# A Minibinder Against the Strand and Helix Surface of an ACT Domain-Containing Protein

Target, an ACT domain-containing protein from the TACK group of archaea: MLREGLANASAVARSLRPRVESLVGAPVGEEAVLAALKRMRGSGEGGTGQQIARVLAASRLDLKTGLGKMVIRRSQQAADAVGELAARHRRIFLQVLQGISSYTIVYESRIRDEVARAVPPGSAIDESSGLAALTVVSPPEISNTPGVVSAILQRLASRGVNVEEVVSCHTDTIVIVRSEEGGRAFDAVQELISECRSLTGA

Starting binder, a minibinder of 86 residues: RRRFVRFRLDDDGRDVSLDALSPETLDALGYDFDDPDLDYEISATAEPDPNAGPGVYNLLIEVTGPDSTHLYAEAVTEAELRRLQQ

Modelled complex:
Amino acid sequence: MLREGLANASAVARSLRPRVESLVGAPVGEEAVLAALKRMRGSGEGGTGQQIARVLAASRLDLKTGLGKMVIRRSQQAADAVGELAARHRRIFLQVLQGISSYTIVYESRIRDEVARAVPPGSAIDESSGLAALTVVSPPEISNTPGVVSAILQRLASRGVNVEEVVSCHTDTIVIVRSEEGGRAFDAVQELISECRSLTGA
Amino acid sequence: RRRFVRFRLDDDGRDVSLDALSPETLDALGYDFDDPDLDYEISATAEPDPNAGPGVYNLLIEVTGPDSTHLYAEAVTEAELRRLQQ
């Protein structure tokens, strides 16, 4: 499968070359496009590059700024507080990550004071603001397509985007970044999605 | 409260009503746009995707609130764009 994918890469590179030259605004050799495609395939992705591209090409992209994060110690009181916050705030961005020793809560900053009042006194380990969430919403096939999350994270790393948290939830891949990096993160993944469309004809 | 929804089919943008957005798009945005106390400005554009074949557009919706910005992007066809205007 990977070997067969490599054998077809020259044809794909030829079809992509005009689009790549348009984006760069300068001539780009077929060999350069082919080298980029080979690097994508050799990135350790578990599925075929074509299957990954199909999932990404059909994905939607969402960026929400104005987020904060609080890390609190685990306890029954903390679990109850988190549950009540989630029940009360069903229409806002609210993510709860349960670790072995702590909860990490990512929330819209406008409810920060409510979160602070709800958690057990003295339970906060860490708090930060100025965060954004980049969410890639993929078709259901992501559950059967190894390597999609890896491809997203590799693109972000290649553009120098520091990732604070990653959550994979059903068909959503949620990546927490600092707000000042949000635009760069959005553009990087949108470019990846768009490149995947050219590979699949979507 | 709602300012405008701009919709580009070619190189020219044009406004489209939020009522023209599909229920699926409104639900994906996660906002109650019928709330009279909503303090957000909303814009939408759809431009051709340079990496896709003809007839594929990138719909970009931007919701700007007092403390936050929300960007949402998805691919749409020309037929889907026309439905967004109805």

The site on the target combined a strand, Arg60 to Lys64, with nearby helical surface that included Phe186, Gln190, Ser194 and Arg197. The chain end at Gly201 and Ala202 lay close by. Every statement about binding here is inferred from predicted structures, and nothing was measured in the laboratory.

The starting binder met this site in two main places. Its fifth strand, residues 69 to 73, paired backbone to backbone with the target strand through Thr69, Leu71 and Ala73. Leu71 also packed on target Leu63 and Phe186, while Tyr72 lay against target Arg60 and Asp62. The second place was a loop. There Asp49 formed a salt bridge with target Arg197 and a hydrogen bond with target Ser194, and Asn51 bonded to target Ser194 and Ser198. Between the two, Asn58 hydrogen-bonded to target Gln190 and Arg197, and Leu60 packed on target Phe186.

Each step below tested a pair of replacements against the baseline, meaning the best design up to that point.

## 1. Gly53 to Met and Thr64 to Val

With Gly53 to Met in the contact loop and Thr64 to Val on strand 4, predicted binding was stronger than for the starting design, and both replacements entered the baseline. Gly53 had made no steady contact. Met53 packed on target Gly201 and Ala202 and gained a backbone pairing with Ala202, while neighboring Ala52 now packed on target Arg197. Residue 64 touched nothing steadily before or after. There were losses too: Tyr31 gave up its hydrogen bond to target Lys64, and Asn51 its packing on Ser194. A likely reason for the net gain is that methionine offered nonpolar surface where glycine had no side chain, though the pair was not separated.

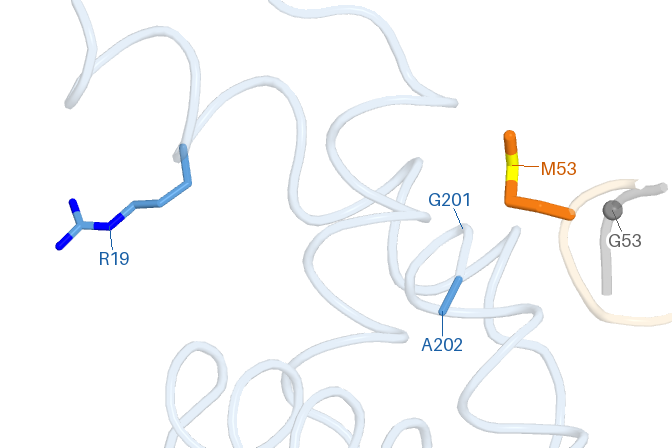
Binder Gly53 to Met beside target Gly201 and Ala202, with the old side chain in gray, the new one in orange and the target's residues in blue. Only one of the repeated predictions is pictured each time, with dashes for its possible hydrogen bonds; the text counts only contacts that most of the models share.

## 2. Leu29 to Phe and Leu71 to Val

Leu29 to Phe, on helix 1, and Leu71 to Val, in the middle of the pairing strand, gave a modelled interaction weaker than the baseline's, so neither was kept. Residue 29 had no steady target contact in either form. Val71 kept its backbone pairing with target Leu63 and its packing on Phe186, but lost the side-chain packing on Leu63. Valine is smaller than leucine, which probably left that nonpolar contact unfilled. Any effect of Phe29 within the binder itself could not be ruled out.

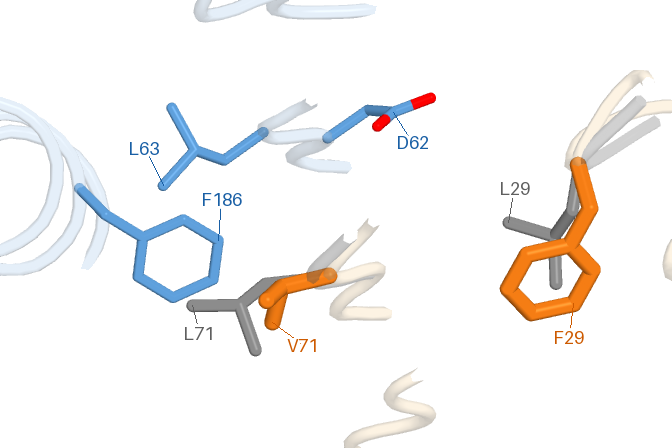
Binder Leu71 to Val and Leu29 to Phe, with target Asp62, Leu63 and Phe186.

## 3. Tyr72 to Asp and Ala75 to Asp

These two replacements brought acidic side chains to strand 5, and they were predicted to weaken binding greatly. The baseline stood. Tyr72 had packed on target Asp62, and Ala75 had only grazed target Arg197. With both aspartates in place, the prediction no longer settled on a trustworthy arrangement of the two chains, so no new contacts could be read. One plausible cause is that Asp72 put a negative charge near target Asp62, where like charges repel, and took away the tyrosine ring. The share owed to Asp75 is unknown.

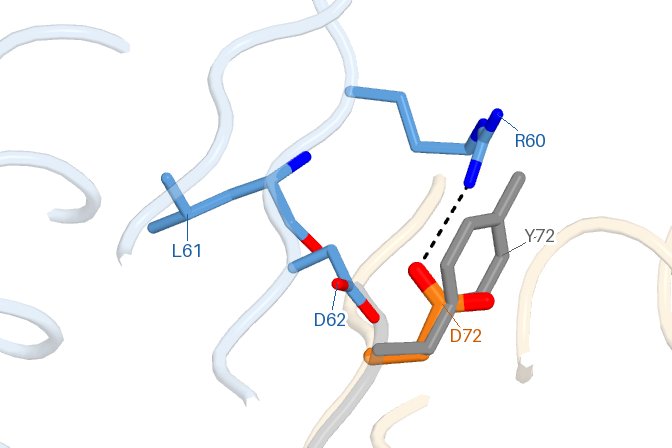
Binder Tyr72 to Asp, with target Arg60, Leu61 and Asp62.

## 4. Ser68 to Phe and Glu74 to Thr

Ser68 to Phe and Glu74 to Thr, at either end of the pairing strand, were predicted to strengthen binding, and the baseline took up both. The contacts said little about why. Ser68 had lightly touched target Lys64, Thr65 and Gly66, and Phe68 touched only Thr65 and Gly66, just as lightly. Residue 74 packed on target Arg60 as glutamate and still did so as threonine. The improvement therefore belongs to the pair, without a clear structural explanation.

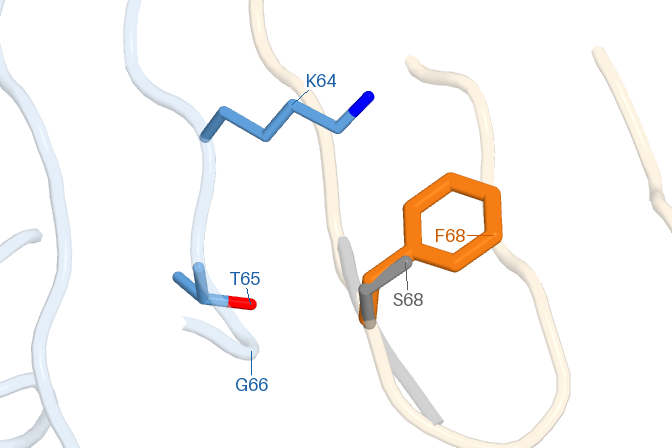
Binder Ser68 to Phe, near target Lys64, Thr65 and Gly66.

## 5. Asp32 to Gln and Asn58 to Ser

Asp32 to Gln, in a loop, and Asn58 to Ser, on strand 4, left predicted binding weaker than before, and the baseline was unchanged. Asn58 had hydrogen-bonded to target Arg197, whereas Ser58 merely brushed target Gln190. Residue 32 exchanged a slight touch on target Arg91 for one on Lys64. Elsewhere, Asp35 gained a salt bridge with target Arg110, but His70 lost both its hydrogen bond to target Asp62 and its packing there. Serine's shorter side chain may have been unable to reach Arg197, although the loss at His70 could have mattered as much.

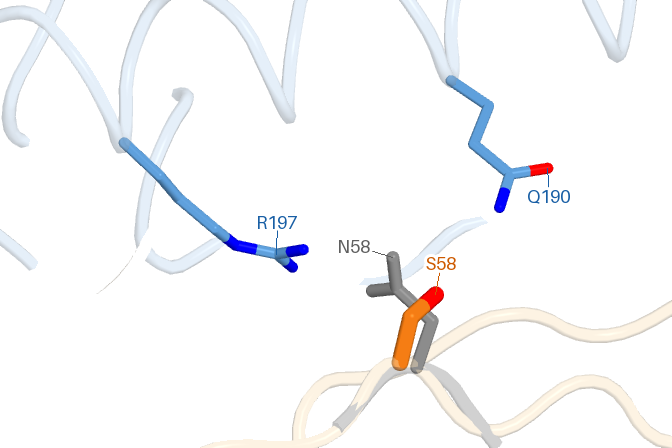
Binder Asn58 to Ser, with target Gln190 and Arg197.

## 6. Asp49 to Leu and Pro50 to Asp

This step changed two neighbors in the contact loop, Asp49 to Leu and Pro50 to Asp. The modelled interaction became far weaker, and the baseline was retained. Asp49 had held target Arg197 by a salt bridge and Ser194 by a hydrogen bond; Leu49 only packed on Arg197. Asp50 lightly touched target Ser198, where Pro50 had made no steady contact. Asn51 lost its hydrogen bond to Ser194 and all its contacts with Ser198. Leucine has no charge to pair with arginine, which probably contributed, but the new residue at 50 may also have disturbed the loop.

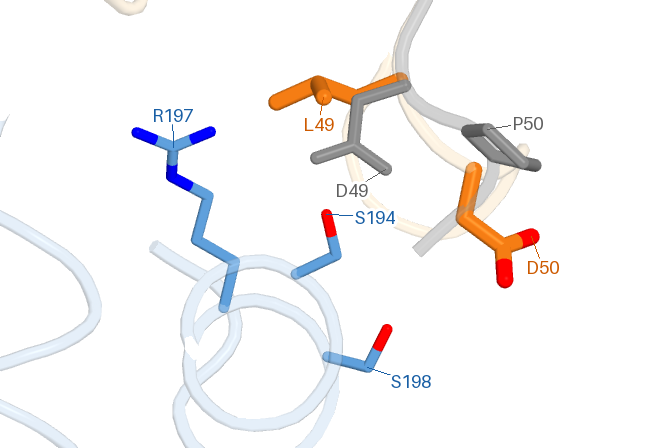
Binder Asp49 to Leu and Pro50 to Asp, with target Ser194, Arg197 and Ser198.

## 7. Asp49 to Gly and Leu60 to Ile

For Asp49 to Gly in the loop and Leu60 to Ile on strand 4, predicted binding was again much weaker than the baseline's, and the design was set aside. Gly49 made no steady contact, so the salt bridge to target Arg197 and the bond to Ser194 were gone. Ile60 no longer packed on target Phe186. Asn51 once more let go of target Ser194 and Ser198. Glycine has no side chain with which to replace aspartate's charge, a likely part of the loss, but the separate effect of Ile60 remains open.

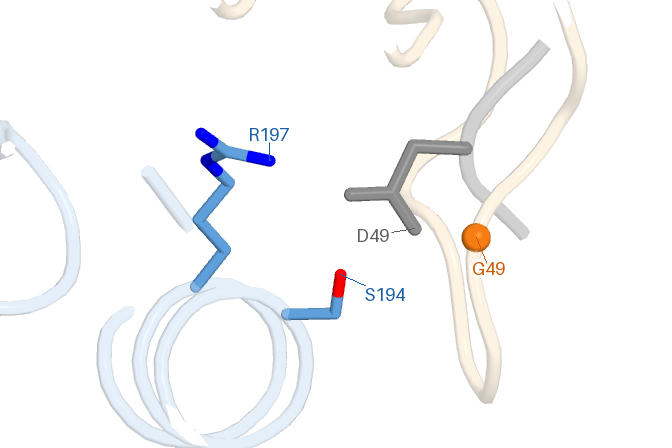
Binder Asp49 to Gly, with target Ser194 and Arg197.

## 8. Gly30 to Gln and Leu71 to Ile

Gly30 to Gln and Leu71 to Ile were predicted to weaken binding, and neither was carried forward. Gly30 had used its backbone to hydrogen-bond to target Arg91; Gln30 only skimmed that residue. Ile71 kept the backbone pairing with target Leu63 and the packing on Phe186, but not the packing on Leu63. Isoleucine is as greasy as leucine but branches differently, so side-chain shape may matter at 71. The lost bond at residue 30 is an equally reasonable explanation.

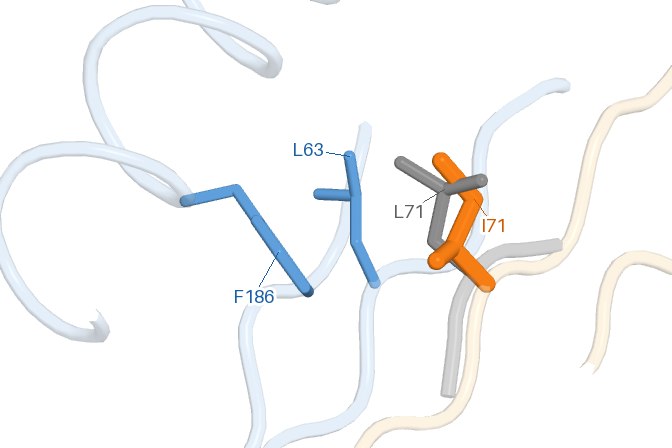
Binder Leu71 to Ile, with target Leu63 and Phe186.

## 9. Asp49 to Thr and Tyr72 to His

Here one replacement fell in each main contact region: Asp49 to Thr in the loop and Tyr72 to His on the pairing strand. Against the baseline, the modelled interaction was much weaker, and the baseline carried on unaltered. Asp49 had bound target Arg197 and Ser194, and Tyr72 had hydrogen-bonded to target Arg60 while packing on Arg60 and Asp62. The prediction could not place the new design reliably, so what replaced those contacts is unknown. Threonine cannot form a salt bridge with arginine, which may have contributed, but the two changes cannot be told apart.

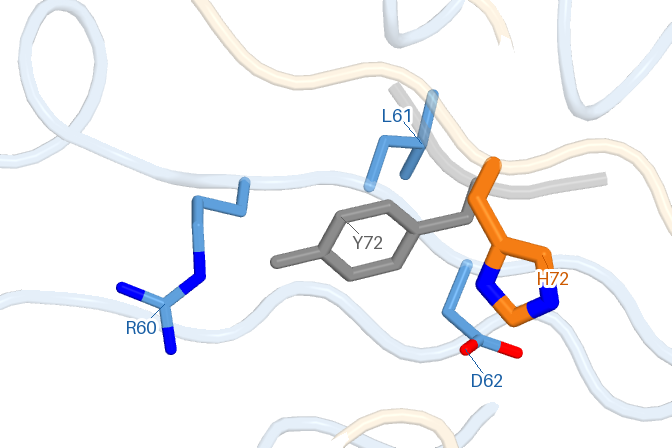
Binder Tyr72 to His, laid onto the earlier design's pose, with target Arg60, Leu61 and Asp62.

## 10. Gly65 to Leu and Ala79 to Asp

Predicted binding became stronger with Gly65 to Leu, at the end of strand 4, and Ala79 to Asp, on helix 2; both joined the baseline. Gly65 had made no steady contact, and Leu65 lightly touched target Leu6 and Arg110. Residue 79 had no steady target contact in either form. Nearby, Phe68 now packed on target Lys64 and Glu108. The added nonpolar side chain at 65 may have helped to fill this corner of the interface, but the pair was never split.

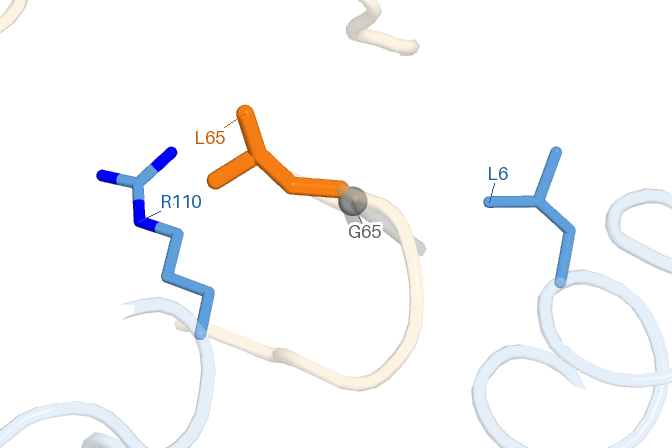
Binder Gly65 to Leu, with the old binder laid onto the new pose, near target Leu6 and Arg110.

## 11. Asp49 to Tyr and Leu60 to Tyr

Two tyrosines, from Asp49 to Tyr and Leu60 to Tyr, were predicted to weaken binding by a wide margin, so the baseline was left alone. The new side chains did find partners. Tyr49 packed on target Arg197 and hydrogen-bonded to the backbone of Ala202, and Tyr60 packed on target Phe186 and Gln190. Yet the whole pose shifted, Gly30 lost its backbone bond to target Arg91, and Asn51 lost its bonds to Ser194 and Ser198. The missing negative charge opposite Arg197 is one probable factor, and the bulk of two large rings may be another.

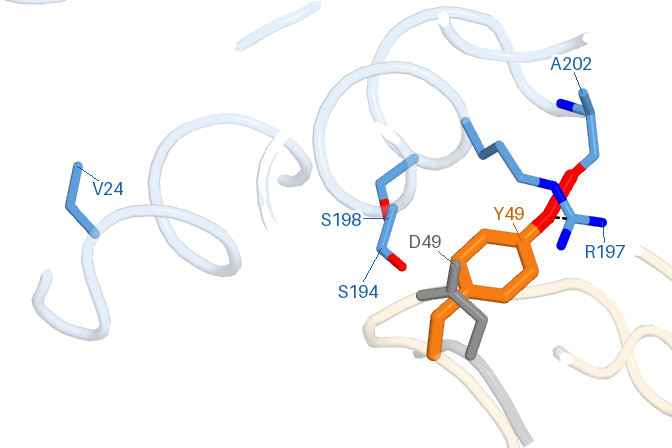
Binder Asp49 to Tyr, with target Ser194, Arg197 and Ala202 among the residues shown.

## 12. Glu47 to Tyr and Asp67 to Gln

Glu47 to Tyr, on strand 3, and Asp67 to Gln, in a loop, made predicted binding far weaker than the baseline's and were not adopted. Glu47 had sat near target Glu21, a pairing of like charges that might seem worth removing. Tyr47 made only a faint contact with target Gln190, and residue 67 grazed target Gly66 in both forms. These contacts do not account for so large a drop.

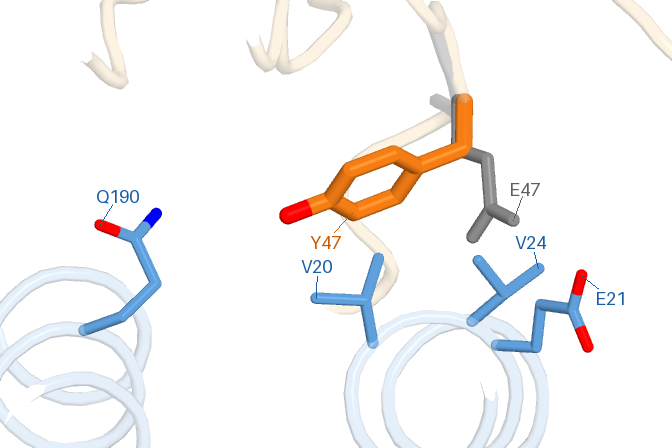
Binder Glu47 to Tyr, with target Glu21 and Gln190 among the residues shown.

## 13. Thr69 to Asn and Tyr72 to Val

On the pairing strand, Thr69 to Asn and Tyr72 to Val yielded a weaker modelled interaction, and the baseline remained in place. Asn69 kept every backbone bond to target Thr65. Val72 still packed on target Arg60 but lost the hydrogen bond there and the contact with Asp62. Ala28 gained packing on Arg60, while Gly30 lost its backbone bond to Arg91 and Leu71 its packing on Leu63. Valine is smaller than tyrosine and has no polar group, which fits the contacts lost at 72.

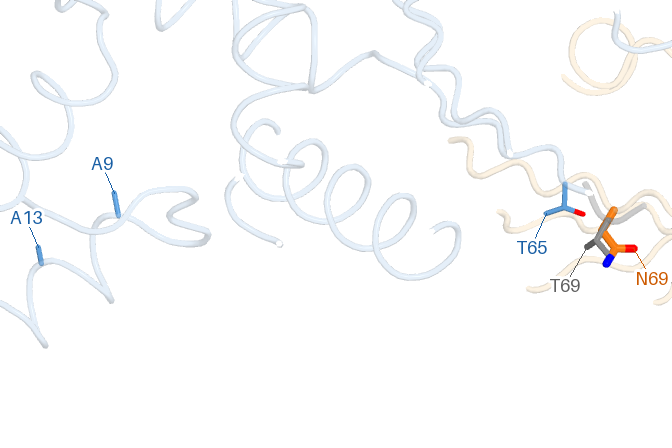
Binder Thr69 to Asn, with target Thr65 among the residues shown.

## 14. Leu9 to Phe and Ala52 to Gly

Leu9 to Phe, on strand 1, and Ala52 to Gly, in the contact loop, were predicted to weaken binding, and the baseline was kept. Residue 9 made no steady target contact before or after. Ala52 had packed on target Arg197; Gly52 had only a slight contact with Ala202. Losing even a small methyl group may have cost packing here, and glycine also tends to make a loop more flexible. An internal effect of Phe9 remains possible.

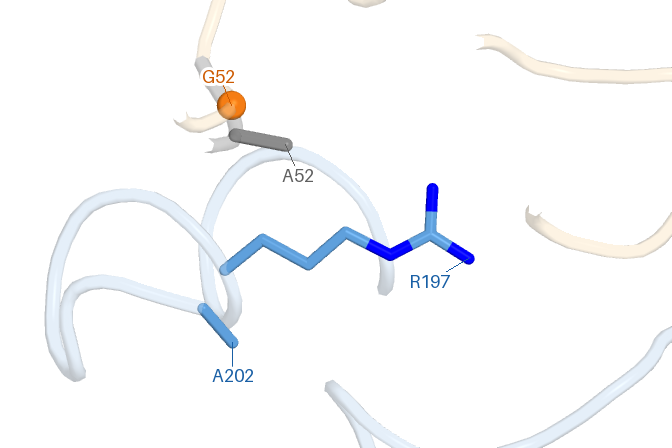
Binder Ala52 to Gly, with target Arg197 and Ala202.

## 15. Asp49 to Asn and Phe68 to Ala

Asp49 to Asn and Phe68 to Ala together left predicted binding much weaker, and the baseline did not change. Asn49 packed on target Ser194 but no longer bonded to it or to Arg197. Ala68 lightly touched target Thr65 and Gly66, where Phe68 had packed on Lys64, Thr65 and Glu108. The pose shifted, and Met53 lost its backbone pairing with Ala202. Asparagine is close to aspartate in size but carries no charge, so the lost salt bridge is a likely contributor, alongside the lost aromatic surface at 68.

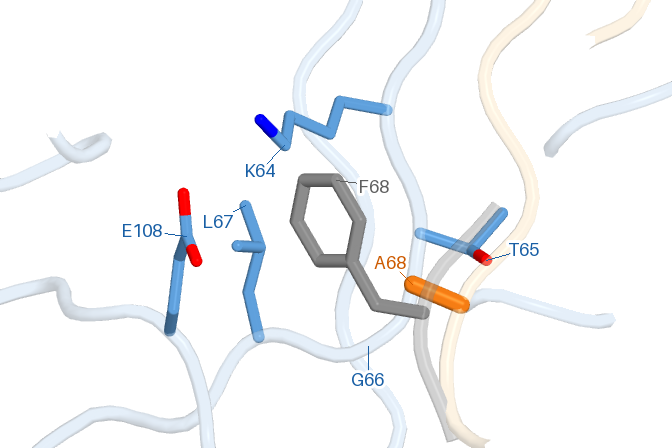
Binder Phe68 to Ala, with target Lys64, Thr65 and Glu108 among the residues shown.

## The best design

The best design overall was the baseline set at step 10, which carried Met53, Val64, Leu65, Phe68, Thr74 and Asp79. Its predicted binding was far stronger than that of the starting design, and its modelled interface was confident.

Final binder: RRRFVRFRLDDDGRDVSLDALSPETLDALGYDFDDPDLDYEISATAEPDPNAMPGVYNLLIEVVLPDFTHLYATAVTEDELRRLQQ

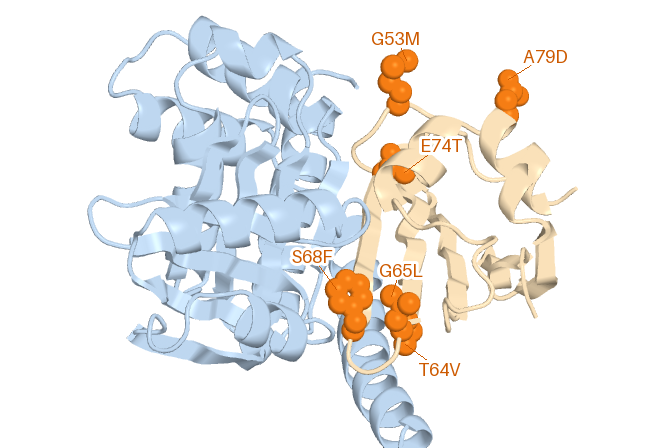
The whole final complex, with the target in pale blue, the binder in pale orange and the side chains that differ from the start as orange spheres.

## What this target wants from a binder

The predictions favor a negatively charged side chain at binder position 49, facing target Arg197 and Ser194. Leucine, glycine, threonine, tyrosine and asparagine all came with much weaker predicted binding. Each arrived with a second replacement, so the size of the effect is uncertain, but the pattern was consistent. Around it, the predictions favor Ala52 over glycine and Met53 over glycine, for packing near Arg197 and the chain end at Gly201 and Ala202. Asn58, which can hydrogen-bond to Arg197, looked better than serine.

On the pairing strand, they favor leucine at 71, where valine and isoleucine both lost packing on target Leu63, and tyrosine at 72, beside Arg60 and Asp62, where aspartate, histidine and valine all fared worse. A large nonpolar side chain at 68 is also supported: phenylalanine arrived with a gain, and its change to alanine came with a large loss. Leucine at 65 may help the same corner. None of these effects was isolated from its partner.

The changes to avoid are those that remove the charge at 49, trim or reshape Leu71, or put an acid at 72 near Asp62. Leu60, packed on Phe186, is best left in place, though it was changed only alongside Asp49. Glu47 calls for caution: its closeness to target Glu21 looked unfavorable, yet replacing it together with Asp67 brought a large predicted loss that the contacts do not explain.